Mutations in an antibody Fv designed against Clostridium SinR

The target is SinR, a helix-turn-helix transcriptional regulator from Clostridium; the sequence used may represent a single domain. The site spans several helices and their adjoining loops and is rich in lysine and arginine. All structures and outcomes here are computed, so any effect on binding, however plausible, is a prediction and has not been measured.

Target sequence: MRVKEKRLKRKIKQNELARRVGVSREYIRLIEKGIARNPNNELMKKISDILECSIEELFFSQKEERNNDE

Starting Fv: VH: QVQLPESGPRLVKPSETLSLTCSVSGESISSGTSIWTWIRQHPGKGLEWIGNIFSSGLTLYSPSLKTRLTISIDTSKNQFYLRLNSATAADTAVYYCAREPAYYYRSRSGDYGFDVWGQGTTVTVSS VL: DIVMTQSPLSLPVTPGEPASISCRSSQSLLDPDDPSSVDWYLQKPGQSPQLLIYLTSNRASGVPDRFSGSGSGTYFTLKISRVEAEDVGVYYCMQDLNDVYTFGQGTKVEIK

Co-folded model of the target and the binder:
Amino acid sequence: MRVKEKRLKRKIKQNELARRVGVSREYIRLIEKGIARNPNNELMKKISDILECSIEELFFSQKEERNNDE
Amino acid sequence: QVQLPESGPRLVKPSETLSLTCSVSGESISSGTSIWTWIRQHPGKGLEWIGNIFSSGLTLYSPSLKTRLTISIDTSKNQFYLRLNSATAADTAVYYCAREPAYYYRSRSGDYGFDVWGQGTTVTVSS
Amino acid sequence: DIVMTQSPLSLPVTPGEPASISCRSSQSLLDPDDPSSVDWYLQKPGQSPQLLIYLTSNRASGVPDRFSGSGSGTYFTLKISRVEAEDVGVYYCMQDLNDVYTFGQGTKVEIK
């Protein structure tokens, strides 16, 4: 999950992303750390739209996605 | 085991640049699985986060040091670096490098936080 | 910046007795509905810091079960159920909410 890195590249603060998505800063922080593993599809789409980055790139890596799909 | 030895000059003159290297072994920086971090500890005081860097070169800096601070990375050498310009006596500290997980992998059991630290190197800023 | 304030700053202990260290964050005074979790580190004499507890209550690998963490919002506690001589050192809480990492000032635990 690359949400933190992509957010920082867009120069979006953690609290700003949380506010735009409609969740707490702590929940965004837990998503960024990969601890909150089950964001729903609506939430993933909101983050994807804001960061202008695909759900695949944000939440799945090429290595991680291959292993997870099995 | 991942190891993070720090190296660099132990004495820095006031107004000069403090420069340190962290040499990473046991993990490839280019894998992008970790965030690489500098932390310092002043004499008789506590720990202070300086900043961190991703394998991509993206940095995050302590607001108090940002104007003097550069952290950089060389993935081919498996090293990351600290430069702190215009050193003063207040920069005298033990400097640590540390590792933080960047994100969860399915096969990684997760201690989250600074789970690996270097041994620390003392830098004195004095004439 | 979020300020982390530890109490006490010095904690003399007798082996076998319990010990408790608290950590309070300034953020909830400004935004009480955005709680943080904290990590705890121990720096034994002459050593680098080591992770003890992450996300408020999870023991790091190899940390004995006599260590426990709890708390929420702005107030967090590290407890040692029965202090051992090897537990001496300086304990730090840390938070990393909103892209800034801040440590408490440390609590020195030493044998009486």

Binder residues carry the prefix H: (heavy chain) or L: (light chain), and target residues have none. Numbering runs sequentially along each chain and follows no antibody scheme. Each round mutates the reference, the best design so far, and is compared with it.

Round 1. Per the model, L:Asp96Phe probably lowers affinity sharply. In the reference, this CDR-L3 aspartate forms salt bridges with Arg29 and Lys33, whereas the variant cannot be placed reliably on the target. A bulky, neutral ring presumably makes a poor partner for two positive side chains. The starting design remains the reference.

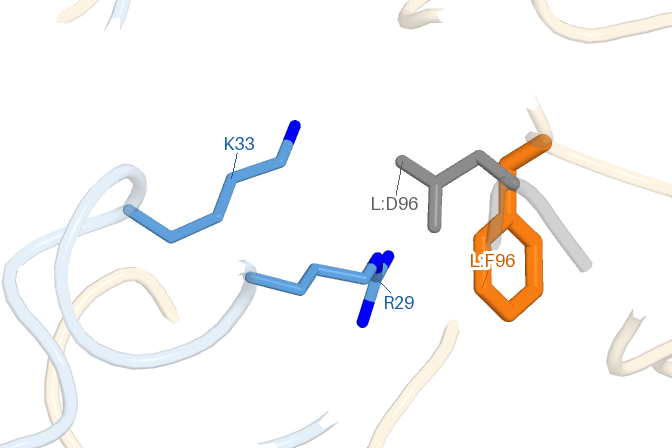
L:Asp96Phe beside Arg29 and Lys33, with the old side chain in gray, the new one in orange and target residues in blue. The close-ups each come from a single predicted structure, whose polar contacts are dashed; a bond that most other predictions lack is treated as absent in the text.

Round 2. The H:Arg106Pro/L:Asp96Glu variant is predicted to bind better and becomes the reference. L:Glu96 keeps both salt bridges, adds a third with Lys4 and packs against Arg29, plausibly because it carries the same charge one methylene farther. In CDR-H3, H:Arg106 lay against Asn68 and hydrogen-bonded to its backbone; the proline rests on Arg37 instead. Nearby, H:Tyr104 trades its Gly34 contact and a hydrogen bond to Arg37 for a backbone-to-backbone bond with Lys33. The gain cannot be assigned to either mutation alone.

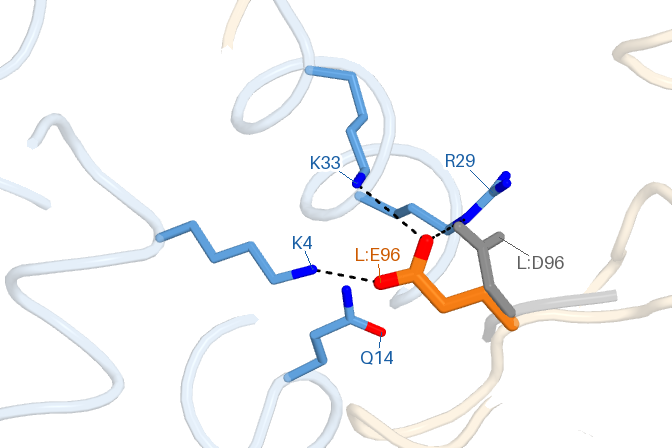
L:Asp96Glu with Lys4, Gln14, Arg29 and Lys33.

Round 3. For L:Asp99Trp, the prediction is much weaker binding. The CDR-L3 aspartate pairs with Arg7, and with tryptophan in its place no dependable binding mode emerges. Loss of the charge, the bulk of the indole, or both could be responsible. The mutation is discarded.

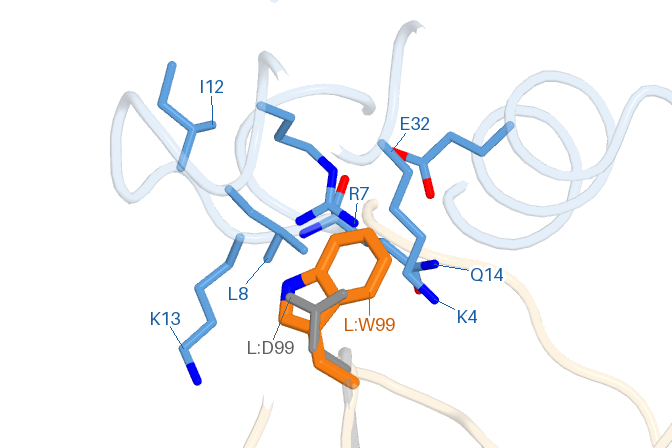
L:Asp99Trp, overlaid on the reference pose, near Lys4, Arg7, Leu8 and Gln14.

Round 4. According to the model, H:Thr33Ser/L:Asp99Gln probably reduces affinity greatly. H:Thr33, in CDR-H1, has no stable contact with the target. Glutamine at L:99 can form hydrogen bonds but has no charge to offer Arg7, and the modelled complex becomes uncertain. The lost salt bridge is the likelier cause, although an indirect effect of the serine is not excluded. Neither mutation is kept.

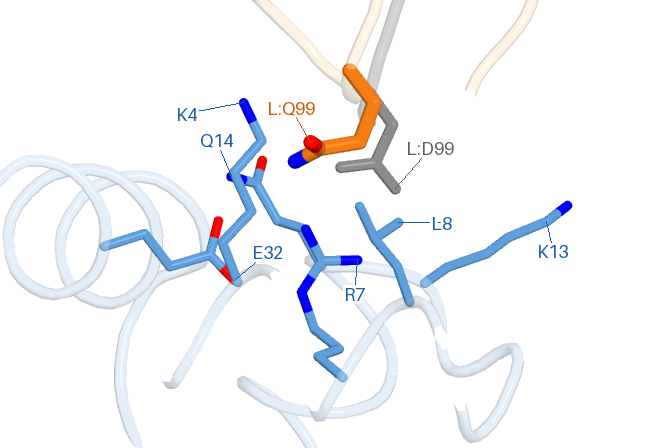
L:Asp99Gln with Lys4, Arg7, Leu8 and Gln14.

Round 5. The L:Ser37Asn/L:Asp99Arg variant is expected to bind far worse and is dropped. In the reference, L:Ser37 of CDR-L1 hydrogen-bonds to Glu26 and Arg29; the variant yields no trustworthy arrangement. Arginine at L:99 would set a positive charge against Arg7, and the larger asparagine may disturb the serine's bonds, but the two effects are not separated.

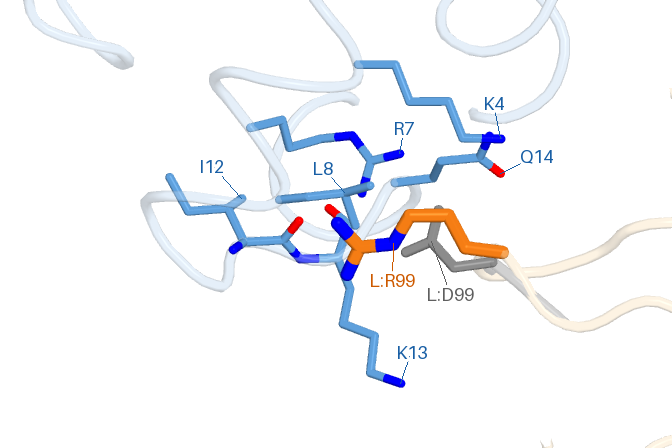
L:Asp99Arg, superimposed on the reference pose, near Lys4, Arg7 and Gln14.

Round 6. The call for L:Asp99Tyr is a steep fall in predicted binding. The Arg7 salt bridge is again removed, and the Fv finds no convincing position. A phenolic hydroxyl apparently cannot stand in for the carboxylate, so the reference is unchanged.

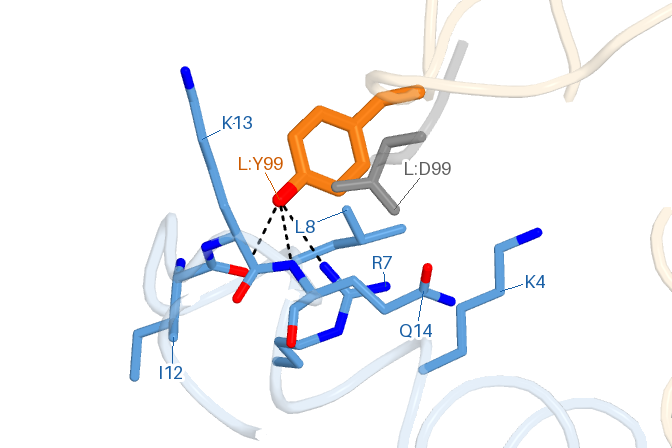
L:Asp99Tyr with Arg7, Leu8, Ile12 and Gln14.

Round 7. Per the model, L:Leu55Ile probably leaves affinity about the same. The CDR-L2 leucine packs against Ile35, and isoleucine reaches both Ile35 and Leu30, while H:Tyr105 loses contact with Glu64. This hydrophobic patch seems to accept either isomer. Leucine is retained.

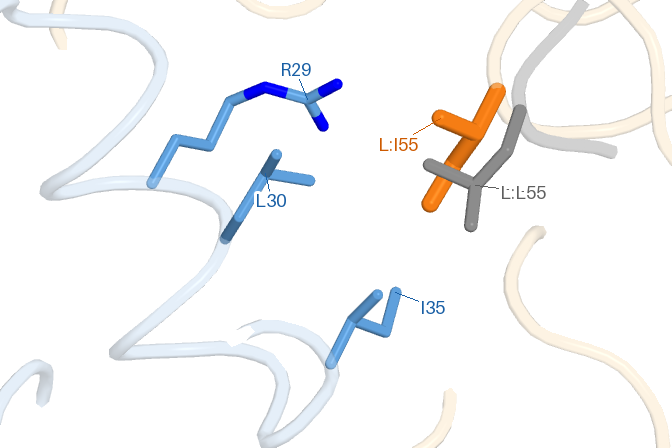
L:Leu55Ile with Arg29, Leu30 and Ile35.

Round 8. The L:Asp99Ser variant is predicted to bind much more weakly and is set aside. Serine cannot form the salt bridge with Arg7, and no reliable complex is obtained. Because serine is small, crowding alone is unlikely to explain the losses at this position; the missing negative charge is the common feature.

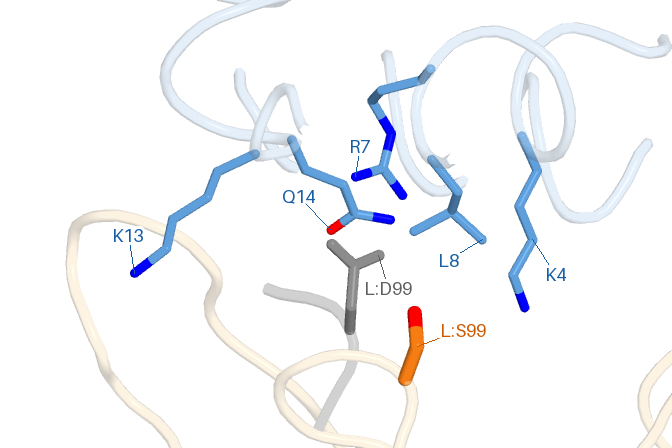
L:Asp99Ser with Lys4, Arg7, Leu8 and Gln14.

Round 9. For L:Ser36Gly, predicted binding is up, and the variant becomes the reference. This CDR-L1 position only grazes Arg25 and Glu26, both before and after mutation, so the contacts do not explain the gain. Glycine may let the loop adopt a more favorable backbone conformation.

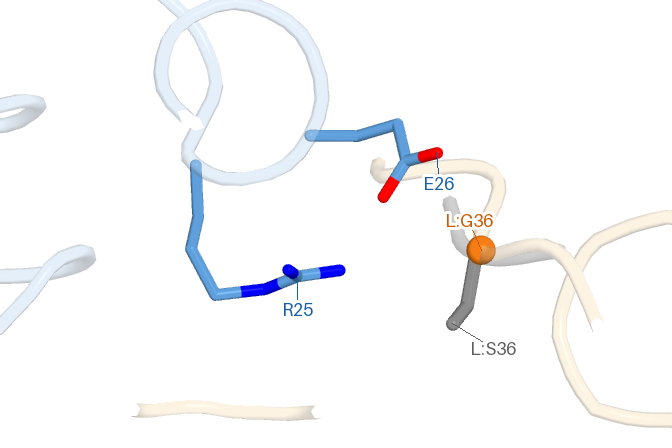
L:Ser36Gly with Arg25 and Glu26.

Round 10. By the model's estimate, L:Ser37Asp/L:Leu97Gln lowers affinity. L:Asp37 replaces the serine's two hydrogen bonds with a salt bridge to Arg29, but sits close to the like charge of Glu26. In CDR-L3, L:Gln97 preserves the leucine's packing on Arg25 and adds a hydrogen bond to it. Meanwhile, L:Glu96 loses its bridges to Arg29 and Lys33. The new carboxylate may compete for Arg29 and repel Glu26, though neither mutation is tested alone. Both are discarded.

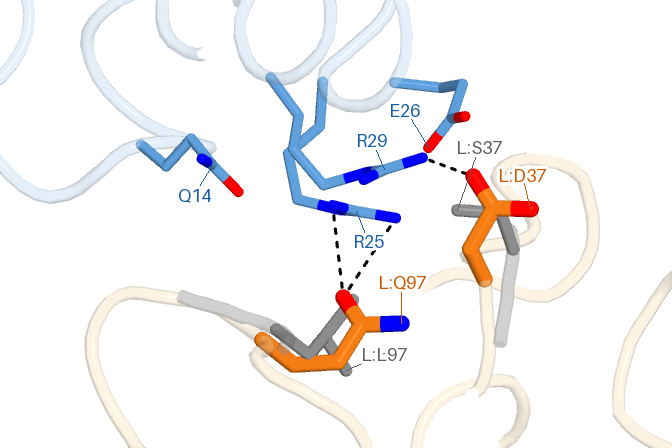
L:Ser37Asp/L:Leu97Gln with Gln14, Arg25, Glu26 and Arg29.

Round 11. The L:Asp99Gly variant is computed to bind far worse and is not kept. The aspartate bridges to Arg7 and packs on Leu8, whereas glycine merely brushes Leu8, and the Fv shifts on the target. L:Asn98 gains hydrogen bonds to Arg7 and the Gln14 backbone, and H:Tyr104 meets Gly34. However, H:Phe54 loses Lys4 and Leu8, and H:Leu58 also loses Leu8. The salt bridge thus appears to help hold the heavy chain in register as well.

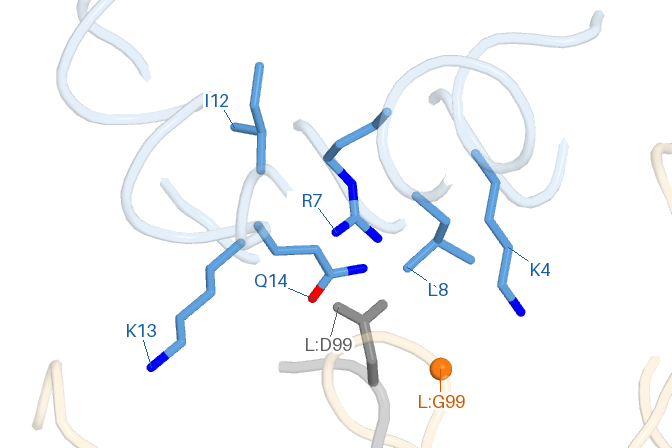
L:Asp99Gly with Lys4, Arg7, Leu8 and Gln14.

Round 12. The call for L:Asn98Leu is essentially no change in predicted binding. The CDR-L3 asparagine hydrogen-bonds through its backbone to Gln14, bonds to the backbone of Asn15 and packs against that residue. Leucine keeps only the packing, which suggests that these bonds bring little net benefit. Asparagine stays in the reference.

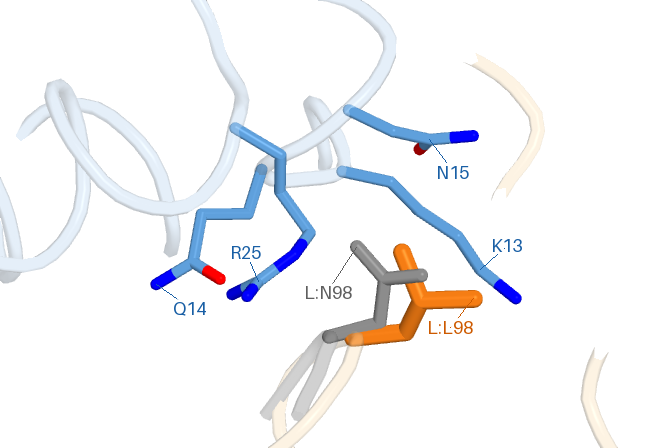
L:Asn98Leu with Lys13, Gln14, Asn15 and Arg25.

Round 13. Per the model, H:Leu58His probably weakens binding severely. The CDR-H2 leucine packs against Glu5 and Leu8, and with histidine the placement of the Fv becomes doubtful. A flat, polar imidazole is likely a poor substitute for an aliphatic group against Leu8. The mutation is rejected.

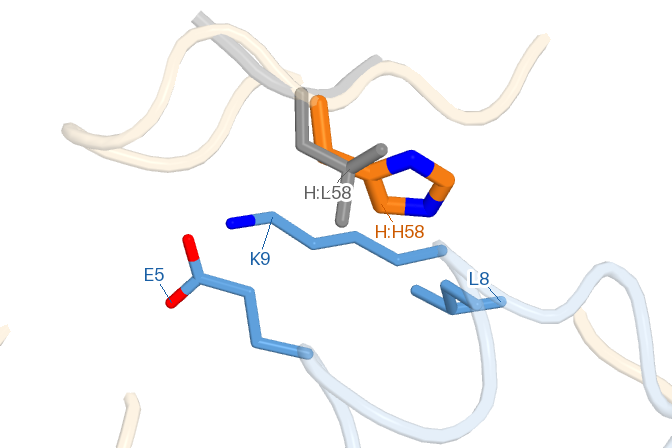
H:Leu58His, overlaid on the reference pose, near Glu5, Leu8 and Lys9.

Round 14. The H:Tyr112Phe/L:Asn98His variant is expected to bind worse and is dropped. In CDR-H3, phenylalanine keeps the tyrosine's packing on Lys33 and Ile35 but loses its hydrogen bond to the Lys33 backbone. L:His98 retains only the packing on Asn15, and H:Tyr103 loses contact with Lys33 and Gly34. Since leucine at L:98 gave up the same bonds without evident cost, the missing tyrosine hydroxyl is a plausible cause, but histidine may carry a penalty of its own.

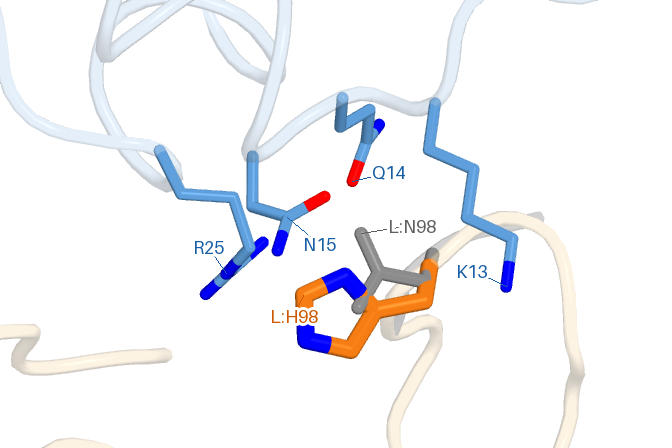
L:Asn98His with Lys13, Gln14, Asn15 and Arg25.

Round 15. For H:Ala102Leu/H:Ser107Gly, predicted binding rises, and both CDR-H3 mutations are kept. The alanine lightly touches Met1 and Glu32, and the leucine makes similarly faint contact with Glu5, Glu32 and Lys33. Position H:107 has no lasting target contact in either form. L:Asn98 gains a hydrogen bond to the Gln14 backbone. These small differences do not clearly account for the improvement, which may reflect loop shape and cannot be credited to one mutation.

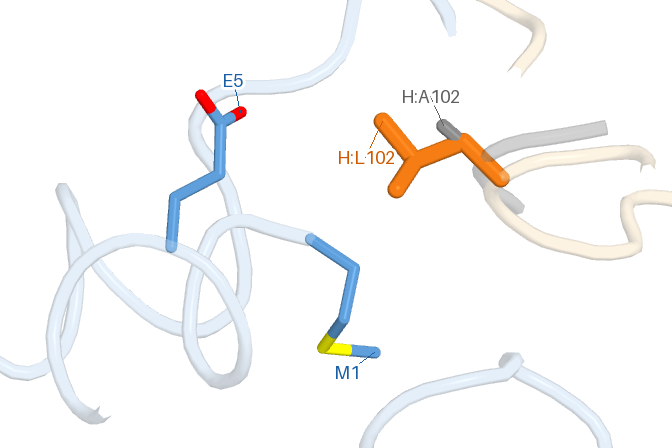
H:Ala102Leu with Met1 and Glu5.

The best design overall is that of round 15, which carries H:Arg106Pro/L:Asp96Glu, L:Ser36Gly and H:Ala102Leu/H:Ser107Gly. It is predicted to bind far better than the starting Fv, with moderate confidence in the modelled interface.

Final Fv: VH: QVQLPESGPRLVKPSETLSLTCSVSGESISSGTSIWTWIRQHPGKGLEWIGNIFSSGLTLYSPSLKTRLTISIDTSKNQFYLRLNSATAADTAVYYCAREPLYYYPGRSGDYGFDVWGQGTTVTVSS VL: DIVMTQSPLSLPVTPGEPASISCRSSQSLLDPDDPGSVDWYLQKPGQSPQLLIYLTSNRASGVPDRFSGSGSGTYFTLKISRVEAEDVGVYYCMQELNDVYTFGQGTKVEIK

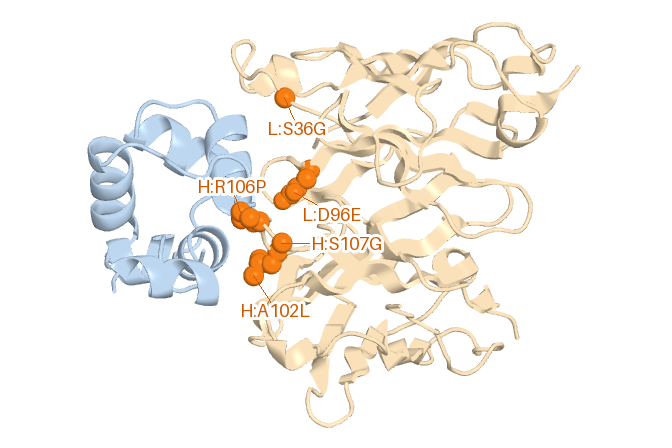
The final complex, with the target in pale blue, the binder in pale orange and side chains that differ from the start as orange spheres.

For this target, the predictions favor two carboxylates in CDR-L3: aspartate at L:99 facing Arg7, and an acid at L:96, where glutamate reaches Lys4, Arg29 and Lys33. Further salt bridges, not probed by mutation, join H:Glu100 to Lys33 and L:Asp34 to Arg25. The modelled interface also rests on hydrophobic side chains, with H:Phe54 and H:Leu58 against Leu8, and leucine or isoleucine at L:55 against Ile35.

On the weaker evidence of paired mutations, the predictions favor keeping serine at L:37, between Glu26 and Arg29, and tyrosine at H:112, while L:98 accepts asparagine or leucine. Glycine is favored at L:36, and H:Leu102, H:Pro106 and H:Gly107 are each supported only as part of a pair. They argue against neutral or positive residues at L:99, phenylalanine at L:96, histidine at H:58 and, more tentatively, added negative charge beside Glu26.